Substitutions in an antibody Fv directed at a Robertkochia four helix bundle protein

A loop aspartate, flanked by aromatic and other acidic residues, marks the site addressed here on the target, a four helix bundle protein from Robertkochia. All structures and binding effects described below are inferred by computation, and none is an experimental observation.

Target sequence: MNHLEIKSFEFSLNIVKFCKGLATEQKEYIISKQLLKSGTAIGANYREAAYAESRADFIHKMCISQKECNETIYWLDILQRSNDYDEEFQKQLKEEATVLMKLISKTILTAKRNRKAQKI

Starting Fv: VH: QVQLQQPGAELVKPGASVKLSCKASGYTFDVYYMHWVKQRPGRGLEWIGRILPLTLTTKYNEKFKSKATLTVDKPSSTAYMQLSSLTSEDSAVYYCARTSIRRGSGFDYWGQGTTLTVSS VL: QAVVTQESALTTSPGETVTLTCRSSTGAITTNSRVNWVQEKPDHLFTGLIGGISNRIPGVPARFSGSLIGDKAALTITGAQTEDEAIYFCALEEDGHAVFGGGTKLTVL

A model of the two together, with the target as the first chain:
Amino acid sequence: MNHLEIKSFEFSLNIVKFCKGLATEQKEYIISKQLLKSGTAIGANYREAAYAESRADFIHKMCISQKECNETIYWLDILQRSNDYDEEFQKQLKEEATVLMKLISKTILTAKRNRKAQKI
Amino acid sequence: QVQLQQPGAELVKPGASVKLSCKASGYTFDVYYMHWVKQRPGRGLEWIGRILPLTLTTKYNEKFKSKATLTVDKPSSTAYMQLSSLTSEDSAVYYCARTSIRRGSGFDYWGQGTTLTVSS
Amino acid sequence: QAVVTQESALTTSPGETVTLTCRSSTGAITTNSRVNWVQEKPDHLFTGLIGGISNRIPGVPARFSGSLIGDKAALTITGAQTEDEAIYFCALEEDGHAVFGGGTKLTVL
């Protein structure tokens, strides 16, 4: 069982619920749309990387997942700084995204080392 | 259309435990705080704690930290409060009430309360 | 732990303006404070009125308003009605915790 696969999927489910709540219950339509897109794309790009055509393509797809994770943290920081919402809620989601960032970064580093070792 | 539905009464013996329920409907359960409040006859209200179903994060009044445990069942949109080691001082009406994640939202909806009687 | 203090009872008449207050033992209530107002009618019927200092909850009649008066939170009923006879609680929220006041019994004669 892959920790990154599980954690990215669970995070996506939480983001869907959170963004739905922002849109329907809080009428926050703009940030919720951006956060939904970037937050679910973390896991989506990870899943795409499983069918990469090469190690270089795998690294590329994982880097996209990394960028989406960074964007997700950005939108959560925007919500926190707006001071419109309870800080504890965004803090929990940000901690989960930070764990994902660390796992994705480690995966990219390992893949870069293995790419060098293959030489072909 | 928002409703918080609680059983009307519970009769339990001293030393036992009880699990009180609050079934929510008409809104996105996961993204609202669920609070629990105690009212004794002729007295004011005591806040027990809150839970956010999305993240399962809790906060408790220190007075109730060893007495109450808050949980949820997301599929049924039901919040629970377990009270342990019951004594006559636990005889009260217990309410669930919600607030949103938006600062300054207020306790907009309340359950009708469950009357707990602890008696030998 | 904070003690939240309210008038124990107030009496008014239909059509009059009445103001209920809420004070914290730990310091002044400010614009950054989160004070909620809740109405209890007979048979344990609880209804939220105000969130934060002044945010009227949707569906609450416009005669209910929240404000700051000096270092206290206030609930003002402008043009009280007989149906407003109830117990009114304020709740101070800090760091995700809430503390309720003792409640004010409002009589409308």

Binder residues carry the prefix HC (heavy chain) or LC (light chain), and unprefixed residues belong to the target. Numbering is sequential along each chain and follows no antibody scheme. Each round modifies the incumbent, the best design so far.

Initially, that aspartate, Asp86, forms salt bridges with HC Arg50 and LC Arg34 and hydrogen bonds with HC Tyr33 and the HC Ile101 backbone. CDR-H3 follows the target loop, CDR-H1 lies along the helix bearing Lys17 and Glu25, and CDR-H2 reaches Phe18, Phe89 and Gln92.

When HC p.Arg103Ser is modeled in round 1, the complex is greatly destabilized, and the starting design is retained. The CDR-H3 arginine lies against Asn83, Asp84 and Tyr85 and hydrogen-bonds with each, pairing with Asp84 backbone to backbone. The variant cannot be placed reliably on the target, so its contacts are unknown. Serine may be too small and polar to support this stretch of loop.

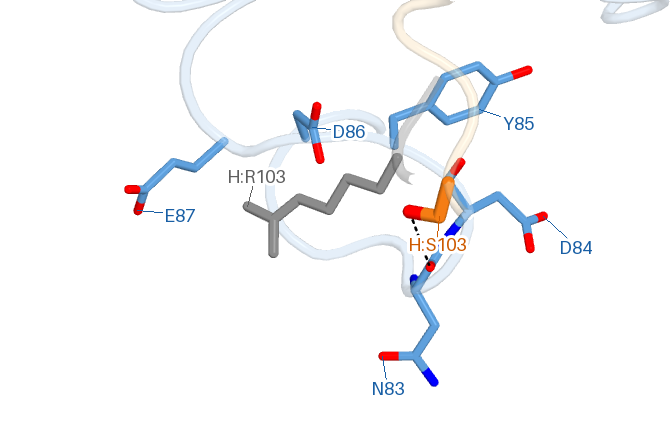
HC p.Arg103Ser, with the old side chain in gray, the new one in orange and target residues Asn83 to Glu87 in blue. Dashes in these pictures mark polar contacts in a single prediction; some don't hold up in repeat predictions, and the text doesn't count them.

When HC p.Thr55Val is introduced in round 2, predicted binding improves, and the substitution is carried forward. Both side chains rest against Gln92 from CDR-H2, and HC Tyr33 gains contact with Glu88. Valine keeps the branched shape of threonine but has a methyl in place of the hydroxyl, which plausibly suits a position that packs without hydrogen-bonding to the target.

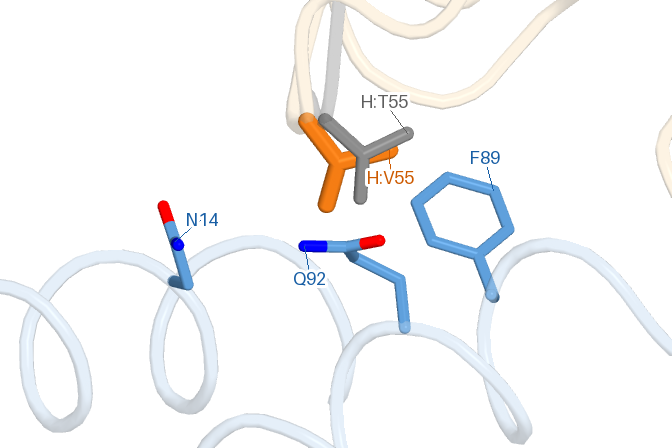
HC p.Thr55Val with target Asn14, Phe89 and Gln92.

In round 3, HC p.Asp30Val + p.Leu52Tyr + p.Thr57Arg + p.Arg102Leu appears detrimental to computed binding and is set aside. HC Val30 still touches Lys17 but forfeits the salt bridge, while HC Tyr52 preserves contact with Phe89. HC Arg57 gains salt bridges to Glu88 and Glu95 but approaches the positive Lys91. HC Leu102 offers only packing where arginine hydrogen-bonds to Gln26 and Tyr85. The polar losses may outweigh the gains, although no single substitution can be blamed.

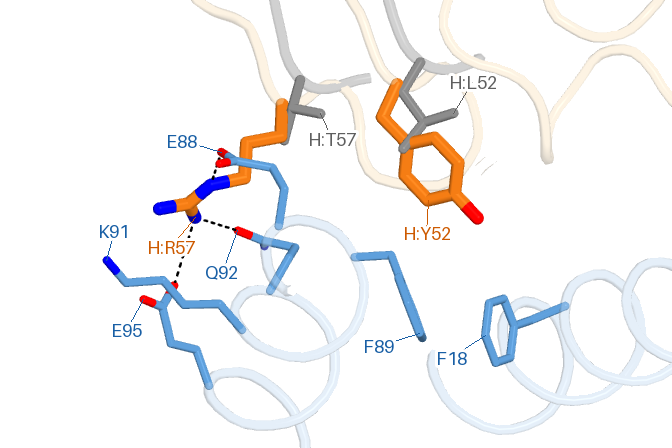
HC p.Leu52Tyr + p.Thr57Arg with target Phe18, Glu88, Phe89, Lys91, Gln92 and Glu95.

Round 4 evaluates HC p.Leu52Phe, and the resulting Fv is predicted to bind more tightly than the incumbent, which it replaces. This CDR-H2 position meets Phe89 before and after, and a phenyl ring may fit that aromatic neighbor better. Elsewhere, HC Lys59 gains packing against Glu88, and HC Ser100 loses a hydrogen bond to Gln26.

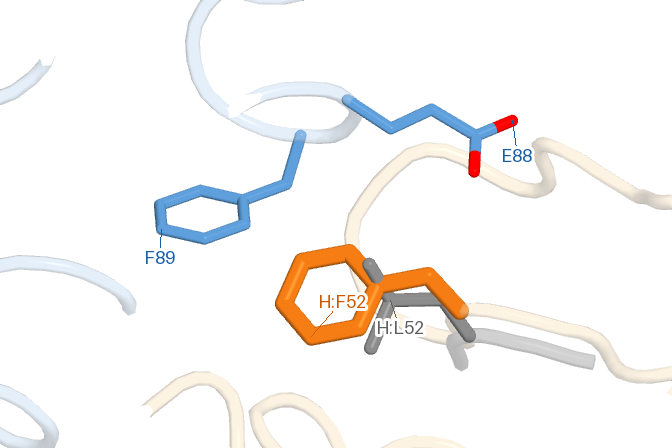
HC p.Leu52Phe with target Glu88 and Phe89.

When LC p.Asp95Asn is modeled in round 5, the stability of the complex is essentially unaffected, and the incumbent stands. Neither residue makes persistent contact with the target from this CDR-L3 position, which may be why removing the charge matters little.

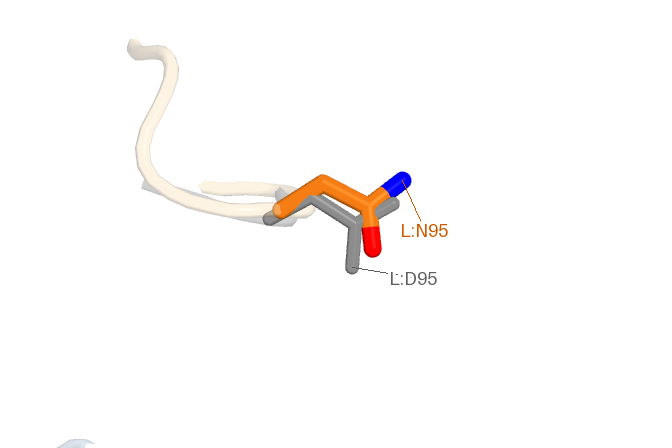
LC p.Asp95Asn, with no target residue near enough to be drawn.

When HC p.Phe52Lys + p.Thr57Val + p.Arg102Tyr + p.Arg103Asn is introduced in round 6, predicted binding is severely weakened, and the set is discarded. In the incumbent, HC Phe52 meets Phe89, HC Thr57 meets Gln92, and the two arginines engage Gln26 and the loop from Asn83 to Asp86. No dependable arrangement emerges for the variant. A charge beside Phe89 and the removal of both arginines are plausible causes, but they cannot be separated.

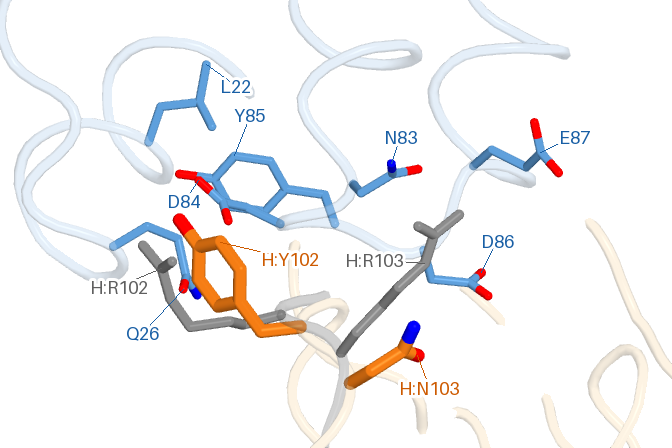
HC p.Arg102Tyr + p.Arg103Asn, overlaid on the incumbent's pose, with target Leu22, Gln26 and Asn83 to Glu87.

In round 7, HC p.Asp30Leu appears inconsequential for predicted binding and is not adopted. The CDR-H1 aspartate forms a salt bridge with Lys17, which leucine only grazes. Meanwhile, HC Tyr33 gains packing and a hydrogen bond at Phe89, and HC Lys59 pairs with Glu88. Either the original salt bridge contributes little or these gains offset its loss.

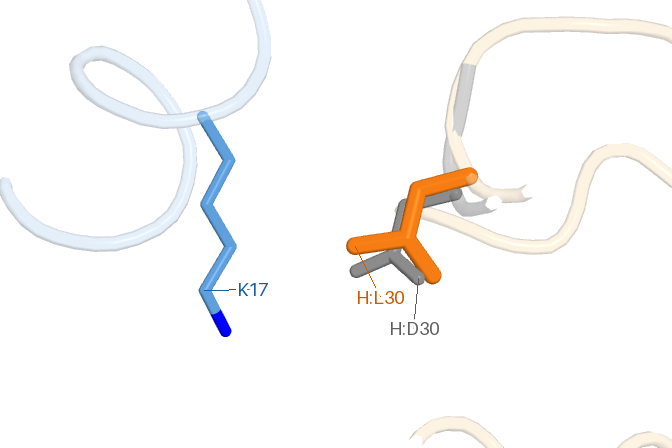
HC p.Asp30Leu with target Lys17.

Round 8 evaluates HC p.Thr57Leu, and the variant is expected to bind about as tightly as the incumbent, which remains. The CDR-H2 side chain shifts its contact from Gln92 to Glu88, and HC Lys59 again forms a salt bridge with Glu88. The exchange seems to be an even one.

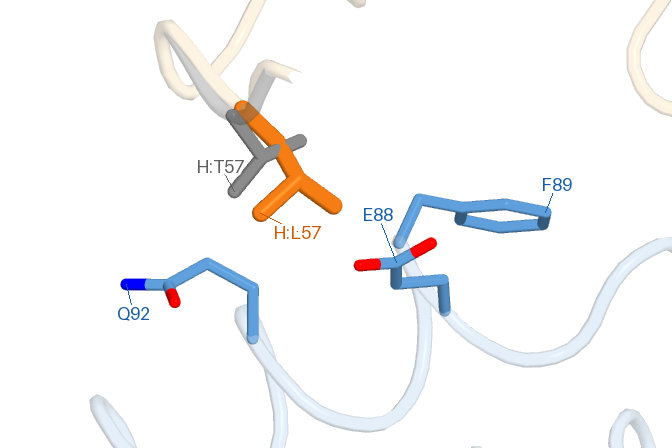
HC p.Thr57Leu with target Glu88, Phe89 and Gln92.

When HC p.Tyr33Lys is modeled in round 9, the complex is strongly destabilized, so tyrosine stays. The CDR-H1 tyrosine lies against Asp86 and hydrogen-bonds to it. Lysine forms salt bridges with Asp86 and Glu88, while HC Arg50 loses its own to Asp86. The new charge may merely compete with existing cations while leaving the space of the ring unfilled. An acidic patch evidently need not reward every added positive charge.

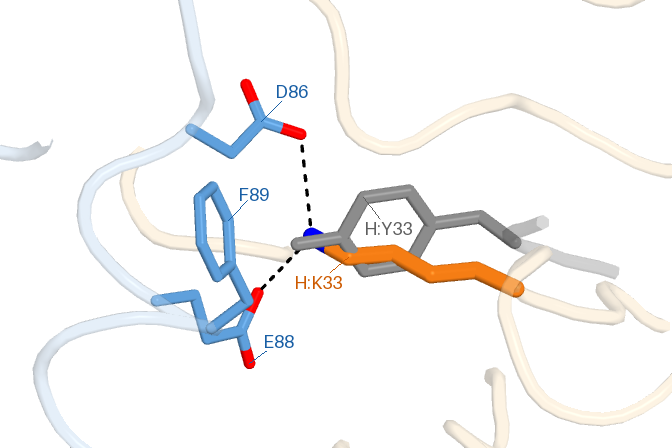
HC p.Tyr33Lys with target Asp86, Glu88 and Phe89.

When HC p.Thr28Arg + p.Asp30Ala + p.Arg50Lys + p.Arg103Lys is introduced in round 10, computed binding is essentially unchanged, and the incumbent is kept. HC Arg28 trades hydrogen bonds to Glu25 for one to Thr24 and reaches Lys20, while HC Ala30 lets go of Lys17. HC Lys50 keeps the salt bridge to Glu88 but not that to Asp86. HC Lys103 loses the hydrogen bonds to Asn83 and Tyr85, yet retains most loop packing and the backbone pairing with Asp84. The combination is tolerated, though individual effects could cancel.

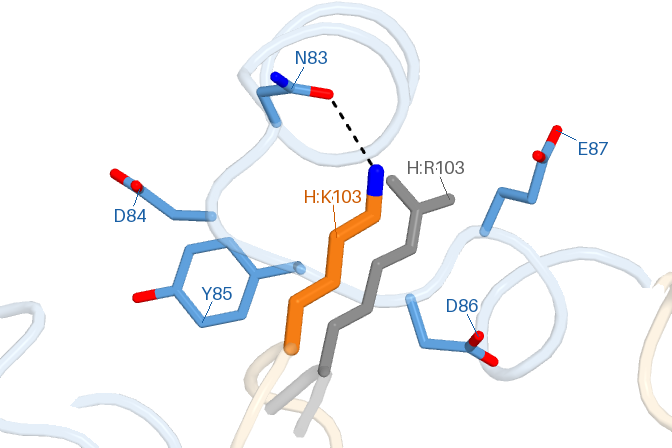
HC p.Arg103Lys with target residues Asn83 to Glu87.

In round 11, HC p.Arg103Val appears to make little difference to predicted binding, and arginine is retained. Valine gives up the contacts with Asn83 and Asp86 and the hydrogen bond to Tyr85, but still pairs with the Asp84 backbone and lies against Asp84 and Tyr85. Backbone pairing supported by some nonpolar bulk may therefore matter more than charge. This would fit lysine and serine too, although serine is assessed in an earlier background.

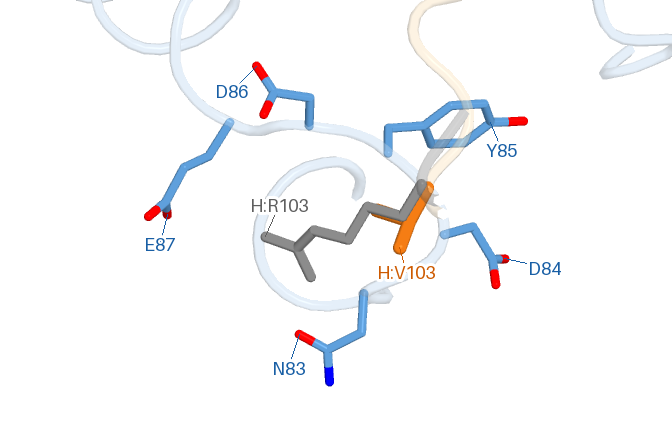
HC p.Arg103Val with target residues Asn83 to Glu87.

Round 12 evaluates HC p.Tyr32Val, and the variant is predicted to bind more loosely than the incumbent, so it is dropped. The CDR-H1 tyrosine rests on Glu25 and hydrogen-bonds to it, whereas valine has no lasting target contact, presumably for lack of reach and a hydroxyl. HC Val55 also loses contact with Leu93.

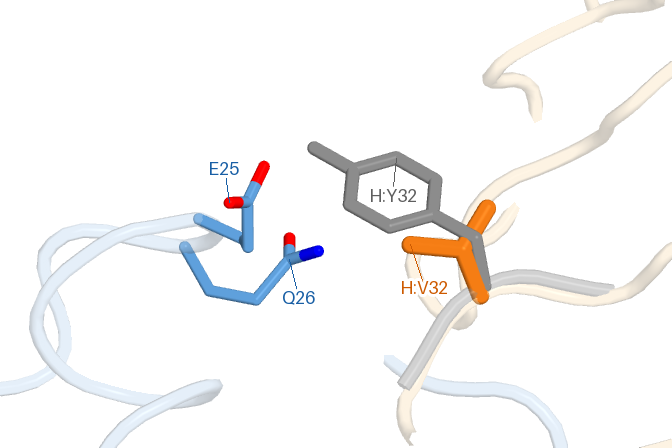
HC p.Tyr32Val with target Glu25 and Gln26.

When HC p.Arg102Asn is modeled in round 13, the complex is destabilized, and the incumbent holds. The CDR-H3 arginine hydrogen-bonds to both the side chain and backbone of Gln26, and also bonds to and lies against Tyr85. Asparagine keeps only a hydrogen bond to Gln26, suggesting that a long donor is needed to span helix and loop.

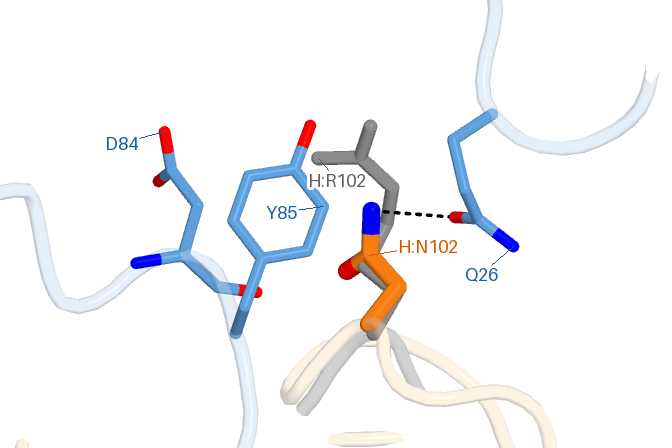
HC p.Arg102Asn with target Gln26, Asp84 and Tyr85.

When HC p.Thr28Asp + p.Asp30Leu + p.Thr99Arg + LC p.Arg34Lys is introduced in round 14, predicted binding improves, and all four substitutions are adopted. HC Arg99 in CDR-H3 forms a salt bridge with Asp86 where threonine has no stable contact, and LC Lys34 preserves the CDR-L1 bridge to the same residue. HC Arg50 and HC Tyr33 release Asp86, the tyrosine now engaging Phe89. HC Leu30 touches Lys17 without a salt bridge. HC Asp28 keeps its backbone hydrogen bond to Glu25 but loses the side-chain bond and brings like charges together. The new bridge is an appealing explanation, but its contribution is not isolated.

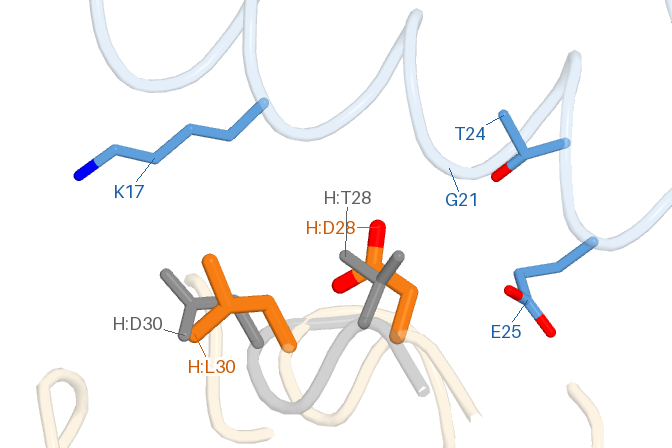
HC p.Thr28Asp + p.Asp30Leu with target Lys17, Gly21, Thr24 and Glu25.

The best design overall carries HC p.Thr28Asp + p.Asp30Leu + p.Leu52Phe + p.Thr55Val + p.Thr99Arg + LC p.Arg34Lys. It is predicted to bind far better than the starting Fv, with a confidently modeled interface.

Final Fv: VH: QVQLQQPGAELVKPGASVKLSCKASGYDFLVYYMHWVKQRPGRGLEWIGRIFPLVLTTKYNEKFKSKATLTVDKPSSTAYMQLSSLTSEDSAVYYCARRSIRRGSGFDYWGQGTTLTVSS VL: QAVVTQESALTTSPGETVTLTCRSSTGAITTNSKVNWVQEKPDHLFTGLIGGISNRIPGVPARFSGSLIGDKAALTITGAQTEDEAIYFCALEEDGHAVFGGGTKLTVL

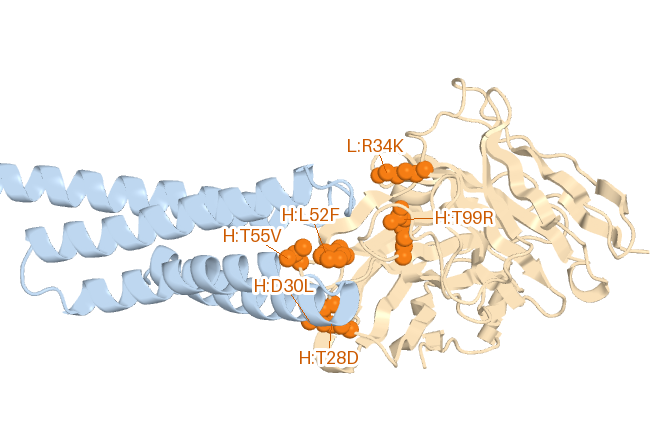
The whole final complex, with the target in pale blue, the binder in pale orange and side chains that differ from the start as orange spheres.

The predictions favor a binder whose CDR-H3 pairs with the target loop backbone, through HC Ile101 at Asp86 and HC position 103 at Asp84. The latter accepts arginine, valine or, in combination, lysine. They also favor a long hydrogen-bond donor at HC 102 for Gln26, and tyrosines at HC 32 for Glu25 and at HC 33 for Asp86 or Phe89. Valine is preferred to threonine at HC 55, beside Gln92 and Leu93, and phenylalanine to leucine at HC 52, although its Phe89 contact is not evident in the final model. Cations meet the loop acids in that model, with HC Arg99 and LC Lys34 at Asp86, and HC Arg50 and HC Lys59 at Glu88. HC positions 30 and 57 and LC position 95 seem more permissive. The predictions disfavor serine at HC 103, shorter side chains at HC 32 and HC 102, and exchanging the HC Tyr33 ring for lysine, even though that exchange creates salt bridges.